A tyrosine on one helix of the penicillinase repressor from Anaerorhabdus furcosa was the landmark of this site, an aromatic ring in a patch that mixed nonpolar side chains with lysines and glutamates. The binder was a nanobody. Every structure and binding effect described here was predicted by computation, and none was measured.

Target sequence: MKKLPEAELEIMNVLWREDRPLKTSEIAEFCKQNNWTMSTIQALLARLLERKFVTLEKDGRIKYYQPLVKENEYKSQETVWFLNKVHNNSMKSLVTSLIDSTKLTKSDIDELEEILKKAGK

Starting nanobody: QVQLQESGGGLVQAGGSLRLSCAASGSTSSISAMGWYRQAPGKEREFVAAINDRGGTLYADSVKGRFTISRDNAKNTVYLQMNSLKPEDTAVYYCAVPQIFPGLSDYWGQGTQVTVSS

Computed backbone of the complex, before any changes:
């Protein structure tokens, strides 16, 4: 499994942002801009359960979901995978591509320098 | 790097109980979820249960209601309480920190044998 399909990632972003167990109706409300039917929401949640990305707790008939996978863990592994598969494990290639394709402010540069200093220790 | 060590397997009669433990050591600060998988001879490894660092759980349908996963974050240890054991639960049980993306190494223990006699 390389990365989540976009729709499943949208559900995960809601779960990571809200940081509490959510029932299906709450997930649907947070995703209403997607114009998904309830059956689509339920199918996406079933896929996330199959992939072991979410927990499932029941209180009577009500199903509650929370992340099994942390946001920072997903992001870190996705970045390592991207580095491996797209940039052939070249950190220089990854960073160069990012710098070339984004407009860095002075604040961005200062923040990156601080991060690199911490990594070098 | 994470090292996982399982314990608690053994032979038990059907209807009996066992408690498995898995201690994690090494670079454990980024581990959010830990879980159990099992593999019977000649079968593919299958998911059993997982727990996140807040106590949220997920169970395979075949064990739900019989198995309970729990976690002691201070000890980096996950437990699997197995009740009402059946002969079909016979397998090598592996503790795991599965990787999300292929090409990254999963962390697996050596496995502990669970045998349920009829």

Numbering ran sequentially along each chain, not by an antibody scheme. At the start, the binder's CDR1 loop met target Lys70 and Glu73, CDR2 lay against target Leu56, Glu57 and Leu68, and CDR3 covered the helix bearing target Tyr74.

The first candidate carried M34W, D53E and F101Y, and its predicted recognition of the target was better. Binder Glu53, a methylene longer than aspartate, kept the salt bridge to target Lys70 and also packed against it. Binder Tyr101 lost the phenylalanine's contacts with target Lys2 and Tyr74, but neighboring Ile100 gained packing on target Met1 and a backbone hydrogen bond to Lys2. Binder position 34 made no steady contact either way. The mutations could not be credited separately, and all entered the incumbent, the best design so far.

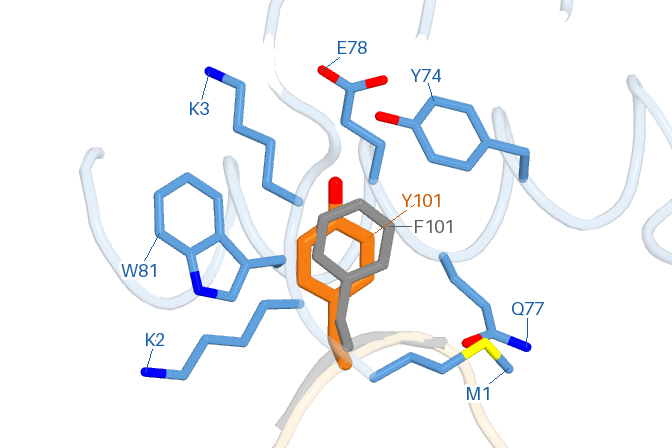
F101Y near target Lys3, Tyr74 and Trp81, with the old side chain gray, the new one orange and target residues blue. Throughout, dashed lines are the polar contacts of just the one model drawn; only those that persist from model to model count as bonds in the text.

The T57G, Y101S candidate underperformed the incumbent in modelled binding. Binder Gly57 kept its backbone pairing with target Leu56 but lost threonine's hydrogen bonds to Glu57. Binder Ser101 offered only a backbone hydrogen bond to target Gln77, where the ring had covered Lys3, Gln77, Glu78 and Trp81. Either truncation could have been costly.

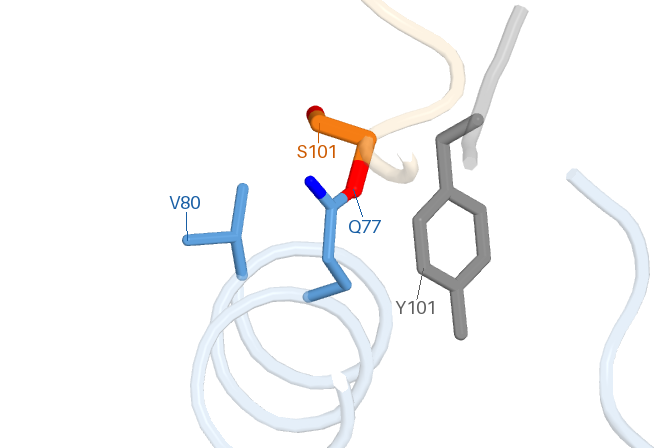
Y101S beside target Gln77 and Val80, with the old binder laid onto the new pose.

Candidate I51V, L58T, L104S was predicted to be a severely compromised binder. In the incumbent, Leu58 had rested on target Lys52 and Leu104 on target Gln77, while Ile51 grazed target Leu68. Smaller side chains may have removed useful nonpolar surface, but the candidate could not be placed reliably.

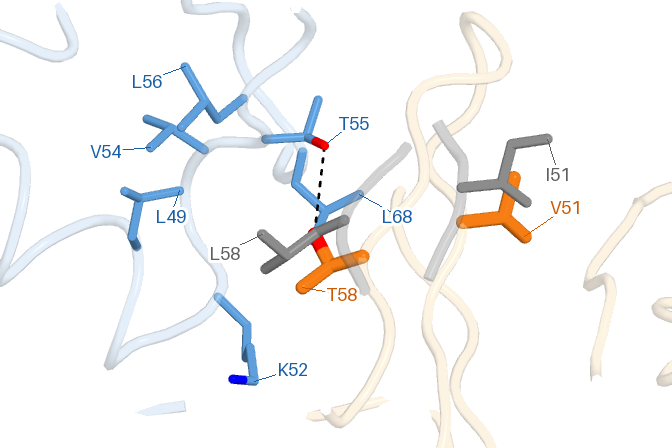
L58T and I51V near target Lys52, Leu56 and Leu68.

With I100L and Y101F, computed recognition was better, and this candidate became the incumbent. Binder Leu100 held the isoleucine's patch of target Phe53, Val69, Glu73, Tyr74 and Gln77, though it let go of Met1 and Lys2. The restored binder Phe101 regained target Lys2 and Tyr74. A ring without a hydroxyl may have fitted better, but the leucine could equally have been responsible.

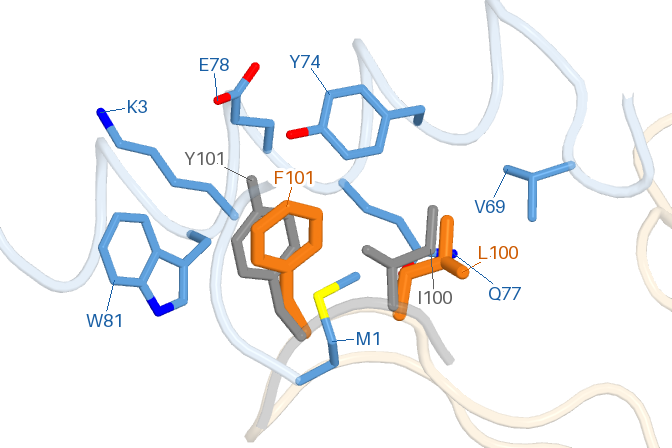
I100L and Y101F among target Val69, Tyr74, Gln77 and Trp81.

Predicted binding of the I51Y, T57S candidate fell far below the incumbent's, and no dependable pose emerged. Tyrosine added bulk at a binder position that had only brushed target Leu68, and might have distorted CDR2. Serine kept a hydroxyl for target Glu57 but lacked the methyl group that helps orient threonine.

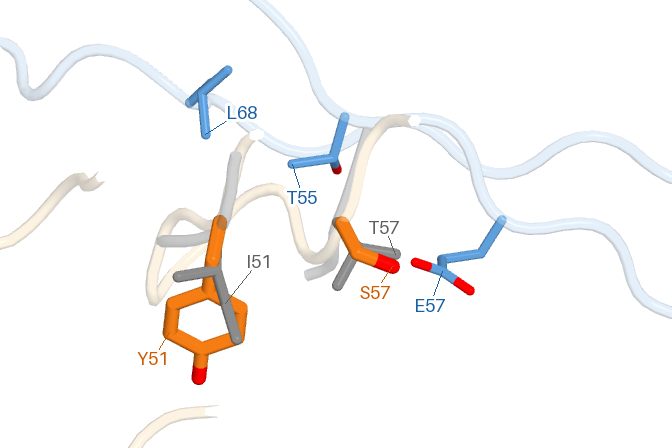
T57S and I51Y, overlaid on the earlier pose, near target Thr55, Glu57 and Leu68.

Candidate E53L, F101S behaved in the model as a much weaker binder. Its placement was uncertain, but leucine could not replace the binder's salt bridge to target Lys70, and serine lacked the ring that had lain against target Tyr74 and Trp81.

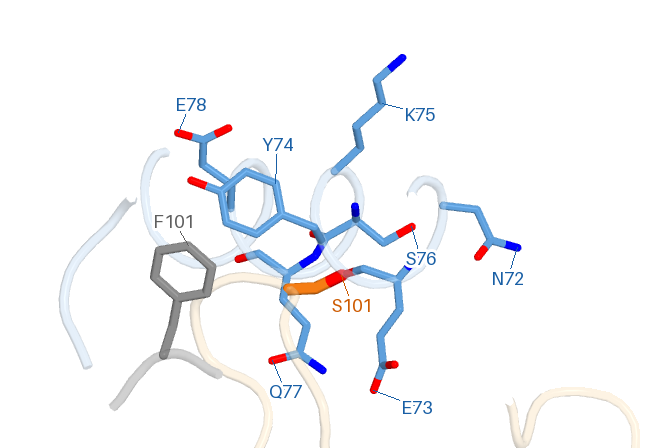
F101S, overlaid on the earlier pose, beside target Tyr74, Gln77 and Glu78.

In the S32N, F101S candidate, predicted recognition was far poorer, again without a trustworthy pose. Binder Ser32 had fitted against target Val69 and Lys70 and hydrogen-bonded to Glu73, where asparagine may have been too large. The repeated loss of the ring cast suspicion on F101S, although it was never tested alone.

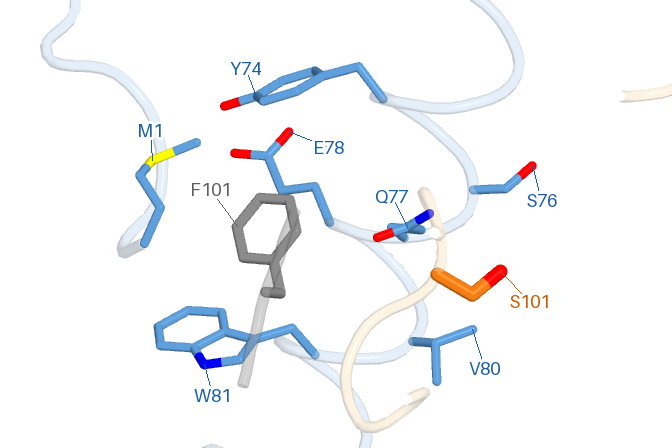
F101S, overlaid on the earlier pose, near target Tyr74, Val80 and Trp81.

The G56F, P102E, L104W candidate greatly underperformed the incumbent in computed binding. Binder Gly56 had skirted target Thr55, Glu57 and Gln66, Pro102 had brushed target Met1 and Trp81, and Leu104 had leaned on target Gln77 and Val80. Crowding by the new rings or loss of proline's rigidity was plausible, but no reliable structure could distinguish them.

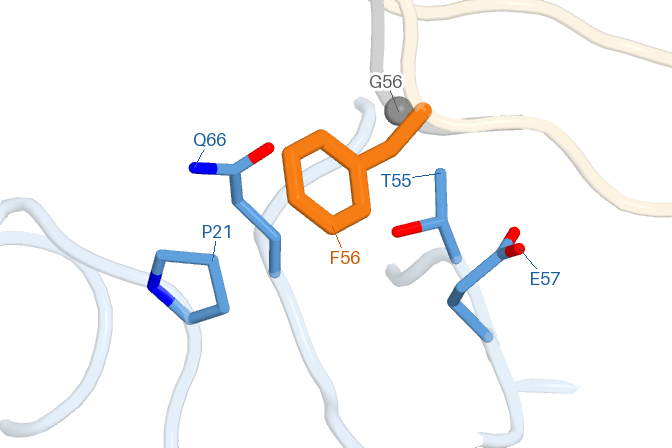
G56F near target Thr55, Glu57 and Gln66.

Candidate S29Y, F101I was modelled as a badly compromised binder. Binder position 29 lost its backbone hydrogen bond to target Lys70, Ile101 merely grazed target Val80, and Leu100 came away from target Phe53. Isoleucine is as hydrophobic as phenylalanine, so its sparse contact suggested that the ring's reach and flat shape mattered too.

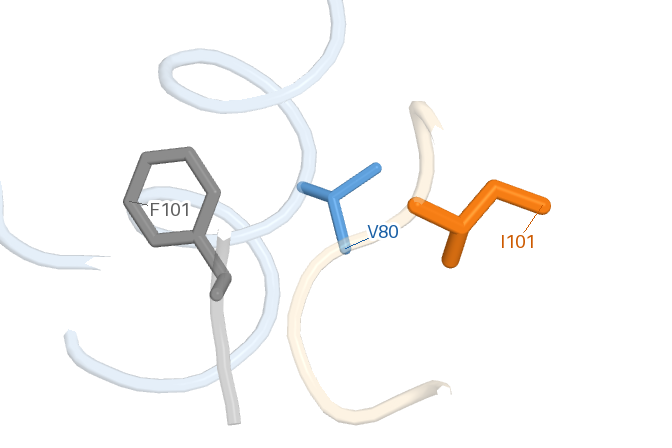
F101I beside target Val80, with the old binder laid onto the new pose.

In the S29T, I31Q candidate, predicted recognition was intact, about level with the incumbent, which stayed. Binder Thr29 lost the backbone hydrogen bond to target Lys70, and position 31 traded a glancing contact with Lys70 for one with target Glu73. Binder Gln99 gained a hydrogen bond to target Gln77. This edge of CDR1 seemed to tolerate modest polar replacements.

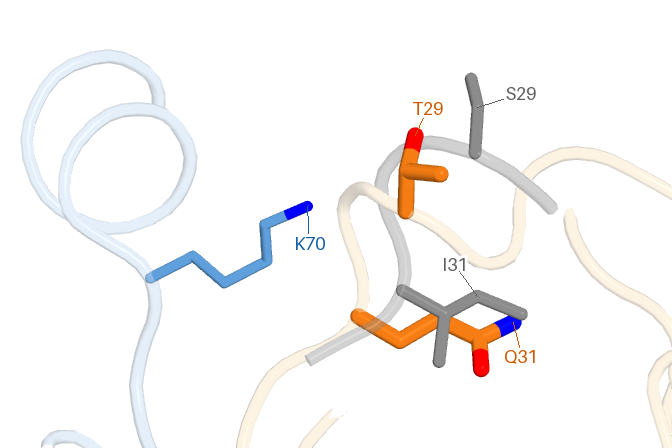
S29T and I31Q beside target Lys70.

Modelled binding of the S29N, I31F, G56R candidate trailed the incumbent's by a wide margin. The new CDR1 residues hardly touched the target, whereas binder Arg56 formed a salt bridge with target Asp19 and engaged Gln66 and Pro67. However, the binder lost Ala50's packing on target Leu68, Asn52's hydrogen bond to target Gln66 and Glu53's salt bridge to target Lys70. Attractive new contacts may have come at the expense of established ones.

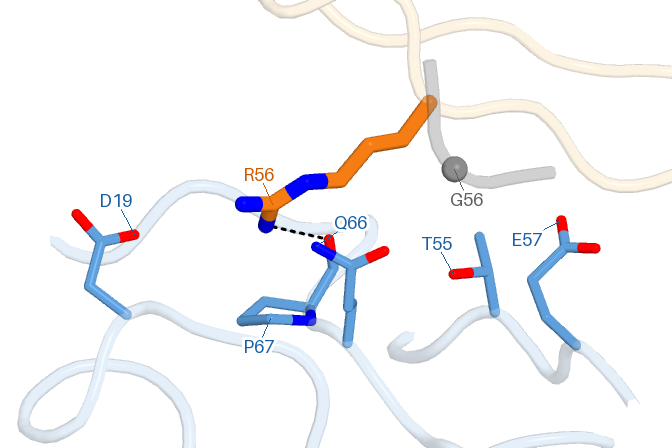
G56R among target Asp19, Gln66 and Pro67.

Candidate S30N, T57Y was computed to be a far poorer binder, with no settled pose. Binder Ser30 had only skimmed target Lys70 and Glu73, while Thr57 had bonded to the target strand at Leu56 and Glu57. A bulky tyrosine might have disrupted that close approach.

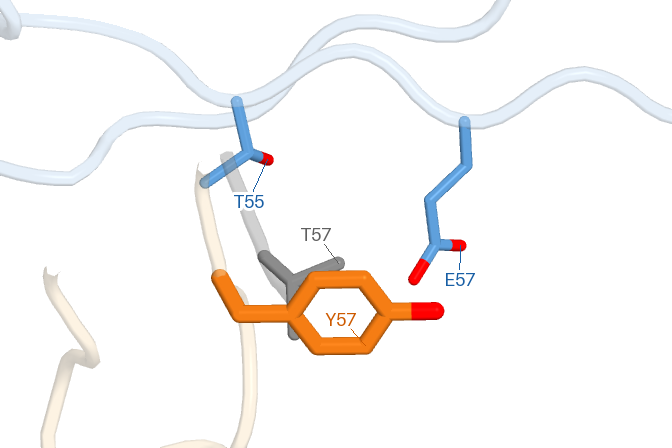
T57Y beside target Thr55 and Glu57.

With T57S and P102V, expected recognition was poorer. Binder Ser57 preserved the backbone's hydrogen bonds to target Leu56 and Glu57 but lost the side-chain bond to Glu57. Binder Val102, which has the amide hydrogen that proline lacks, made a backbone hydrogen bond with target Met1 and packed against it. That gain apparently did not repay the loss of threonine's bond or proline's stiffness.

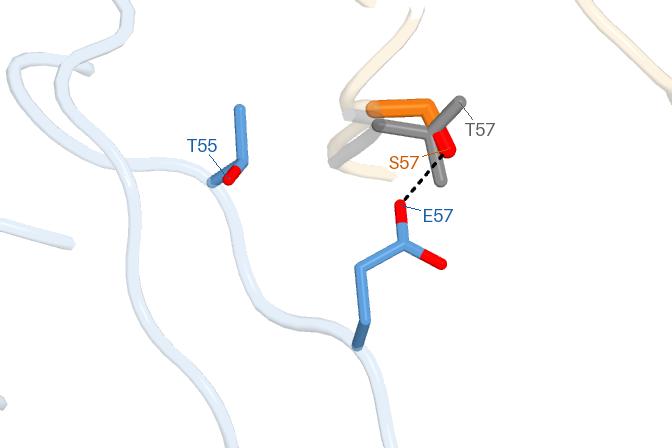
T57S beside target Thr55 and Glu57.

The A33T, T57V, L100H candidate heavily underperformed the incumbent in predicted binding and could not be positioned with confidence. Threonine enlarged binder position 33, whose backbone had bonded to target Leu68. Valine kept Thr57's shape without its hydroxyl, and histidine brought a polar ring to the position facing target Phe53, Val69 and Tyr74. Any of these could have contributed.

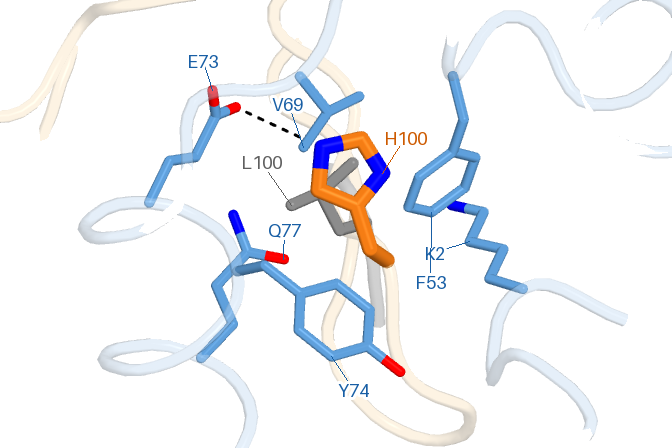
L100H among target Phe53, Val69 and Tyr74.

Candidate I51L, L58F behaved in the calculation as a greatly compromised binder. Both mutations preserved hydrophobicity, so shape may have mattered where binder Ile51 had approached target Leu68 and Leu58 had met target Lys52. Without a credible pose, the contacts could not settle the cause.

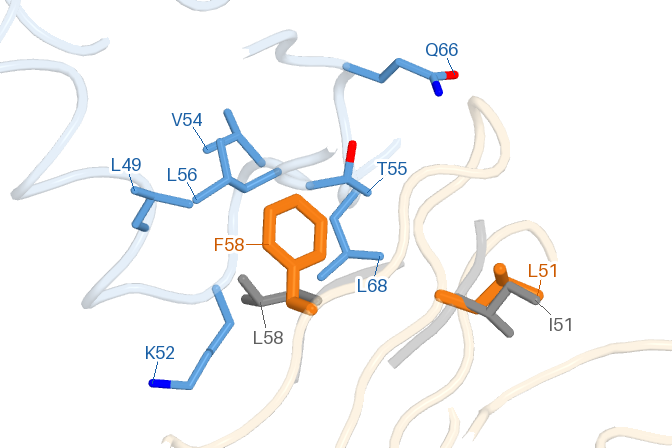
L58F and I51L, overlaid on the earlier pose, near target Lys52, Leu56 and Leu68.

In the L104G, S105P candidate, predicted recognition was better, making it the incumbent. Binder Gly104 gave up leucine's packing on target Gln77 and Val80, and Pro105, replacing a serine with no steady contact, just reached target Glu73. Binder Ala33 gained packing on target Leu68, while Leu100 left target Phe53 and Tyr74. These contacts hardly explained the gain, but a glycine-proline pair can favor a turn and may have reshaped CDR3.

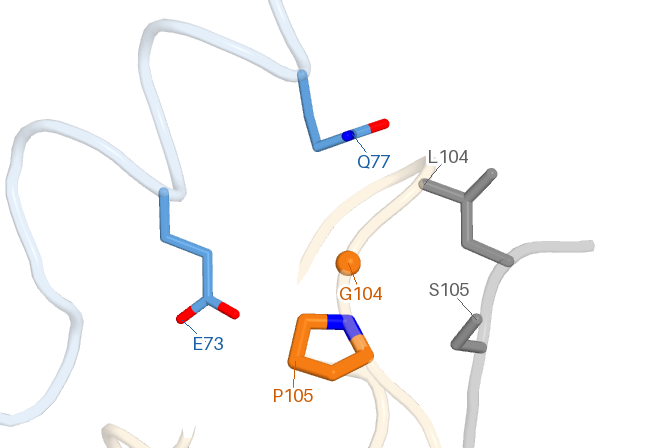
L104G and S105P near target Glu73 and Gln77, with the old binder laid onto the new pose.

Computed binding of the S32A, N52R candidate fell far short of the incumbent's, and its pose was unresolved. Alanine removed the binder hydroxyl that had bonded to target Glu73. Binder Asn52 had hydrogen-bonded to target Gln66 and the Pro67 backbone while resting on Leu68, a compact arrangement that arginine probably could not reproduce.

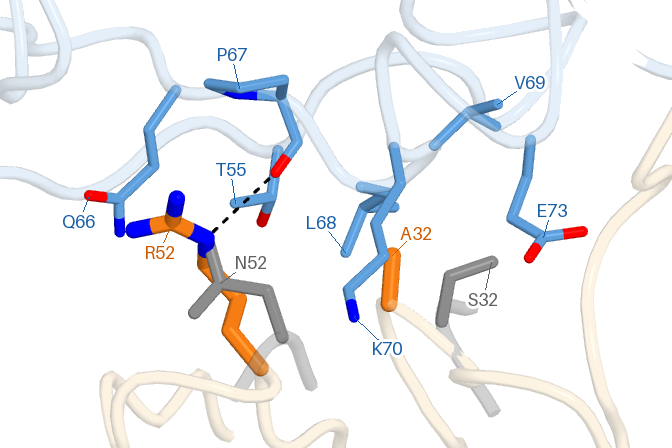
N52R and S32A near target Gln66, Pro67, Leu68 and Glu73.

The best design overall carried M34W, D53E, I100L, L104G and S105P. Its predicted binding was far better than the starting nanobody's, and its interface was modelled with moderate confidence.

Final nanobody: QVQLQESGGGLVQAGGSLRLSCAASGSTSSISAWGWYRQAPGKEREFVAAINERGGTLYADSVKGRFTISRDNAKNTVYLQMNSLKPEDTAVYYCAVPQLFPGGPDYWGQGTQVTVSS

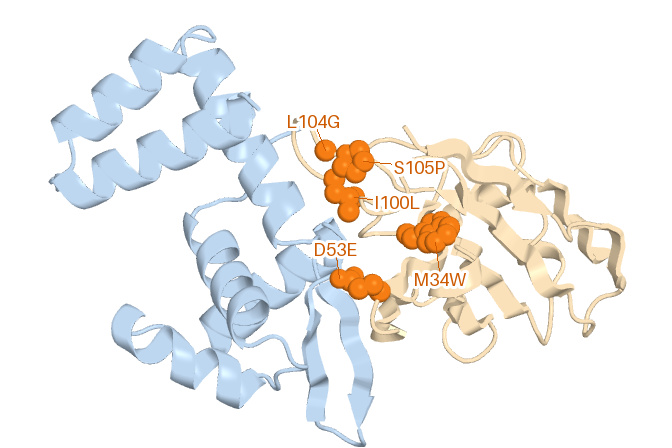
The final complex, with the target pale blue, the binder pale orange and side chains that differ from the start as orange spheres.

The predictions favored a hydrophobic CDR3 tip, with Leu100 and an aromatic Phe101, followed by glycine and proline at 104 and 105. In the final model, binder Phe101 occupied the patch of target Phe53, Val69 and Tyr74, with Leu100 against target Lys52 and Pro102 on the target's N terminus. They also favored compact polar binder residues: Ser32 for target Glu73, Asn52 for target Gln66 and Pro67, and Thr57 for the target strand at Leu56 and Glu57. Binder Ala33, Ala50 and Leu58 supplied nonpolar cover for target Leu68, Arg54 paired with target Asp19, and Glu53 packed on target Lys70, though without its earlier salt bridge. Disfavored candidates had removed the ring at binder position 101, replaced Thr57, added bulk at Gly56, or altered Ser32, Ile51, Asn52 or Leu58. Since mutations always came in groups, each of these cautions remained an inference.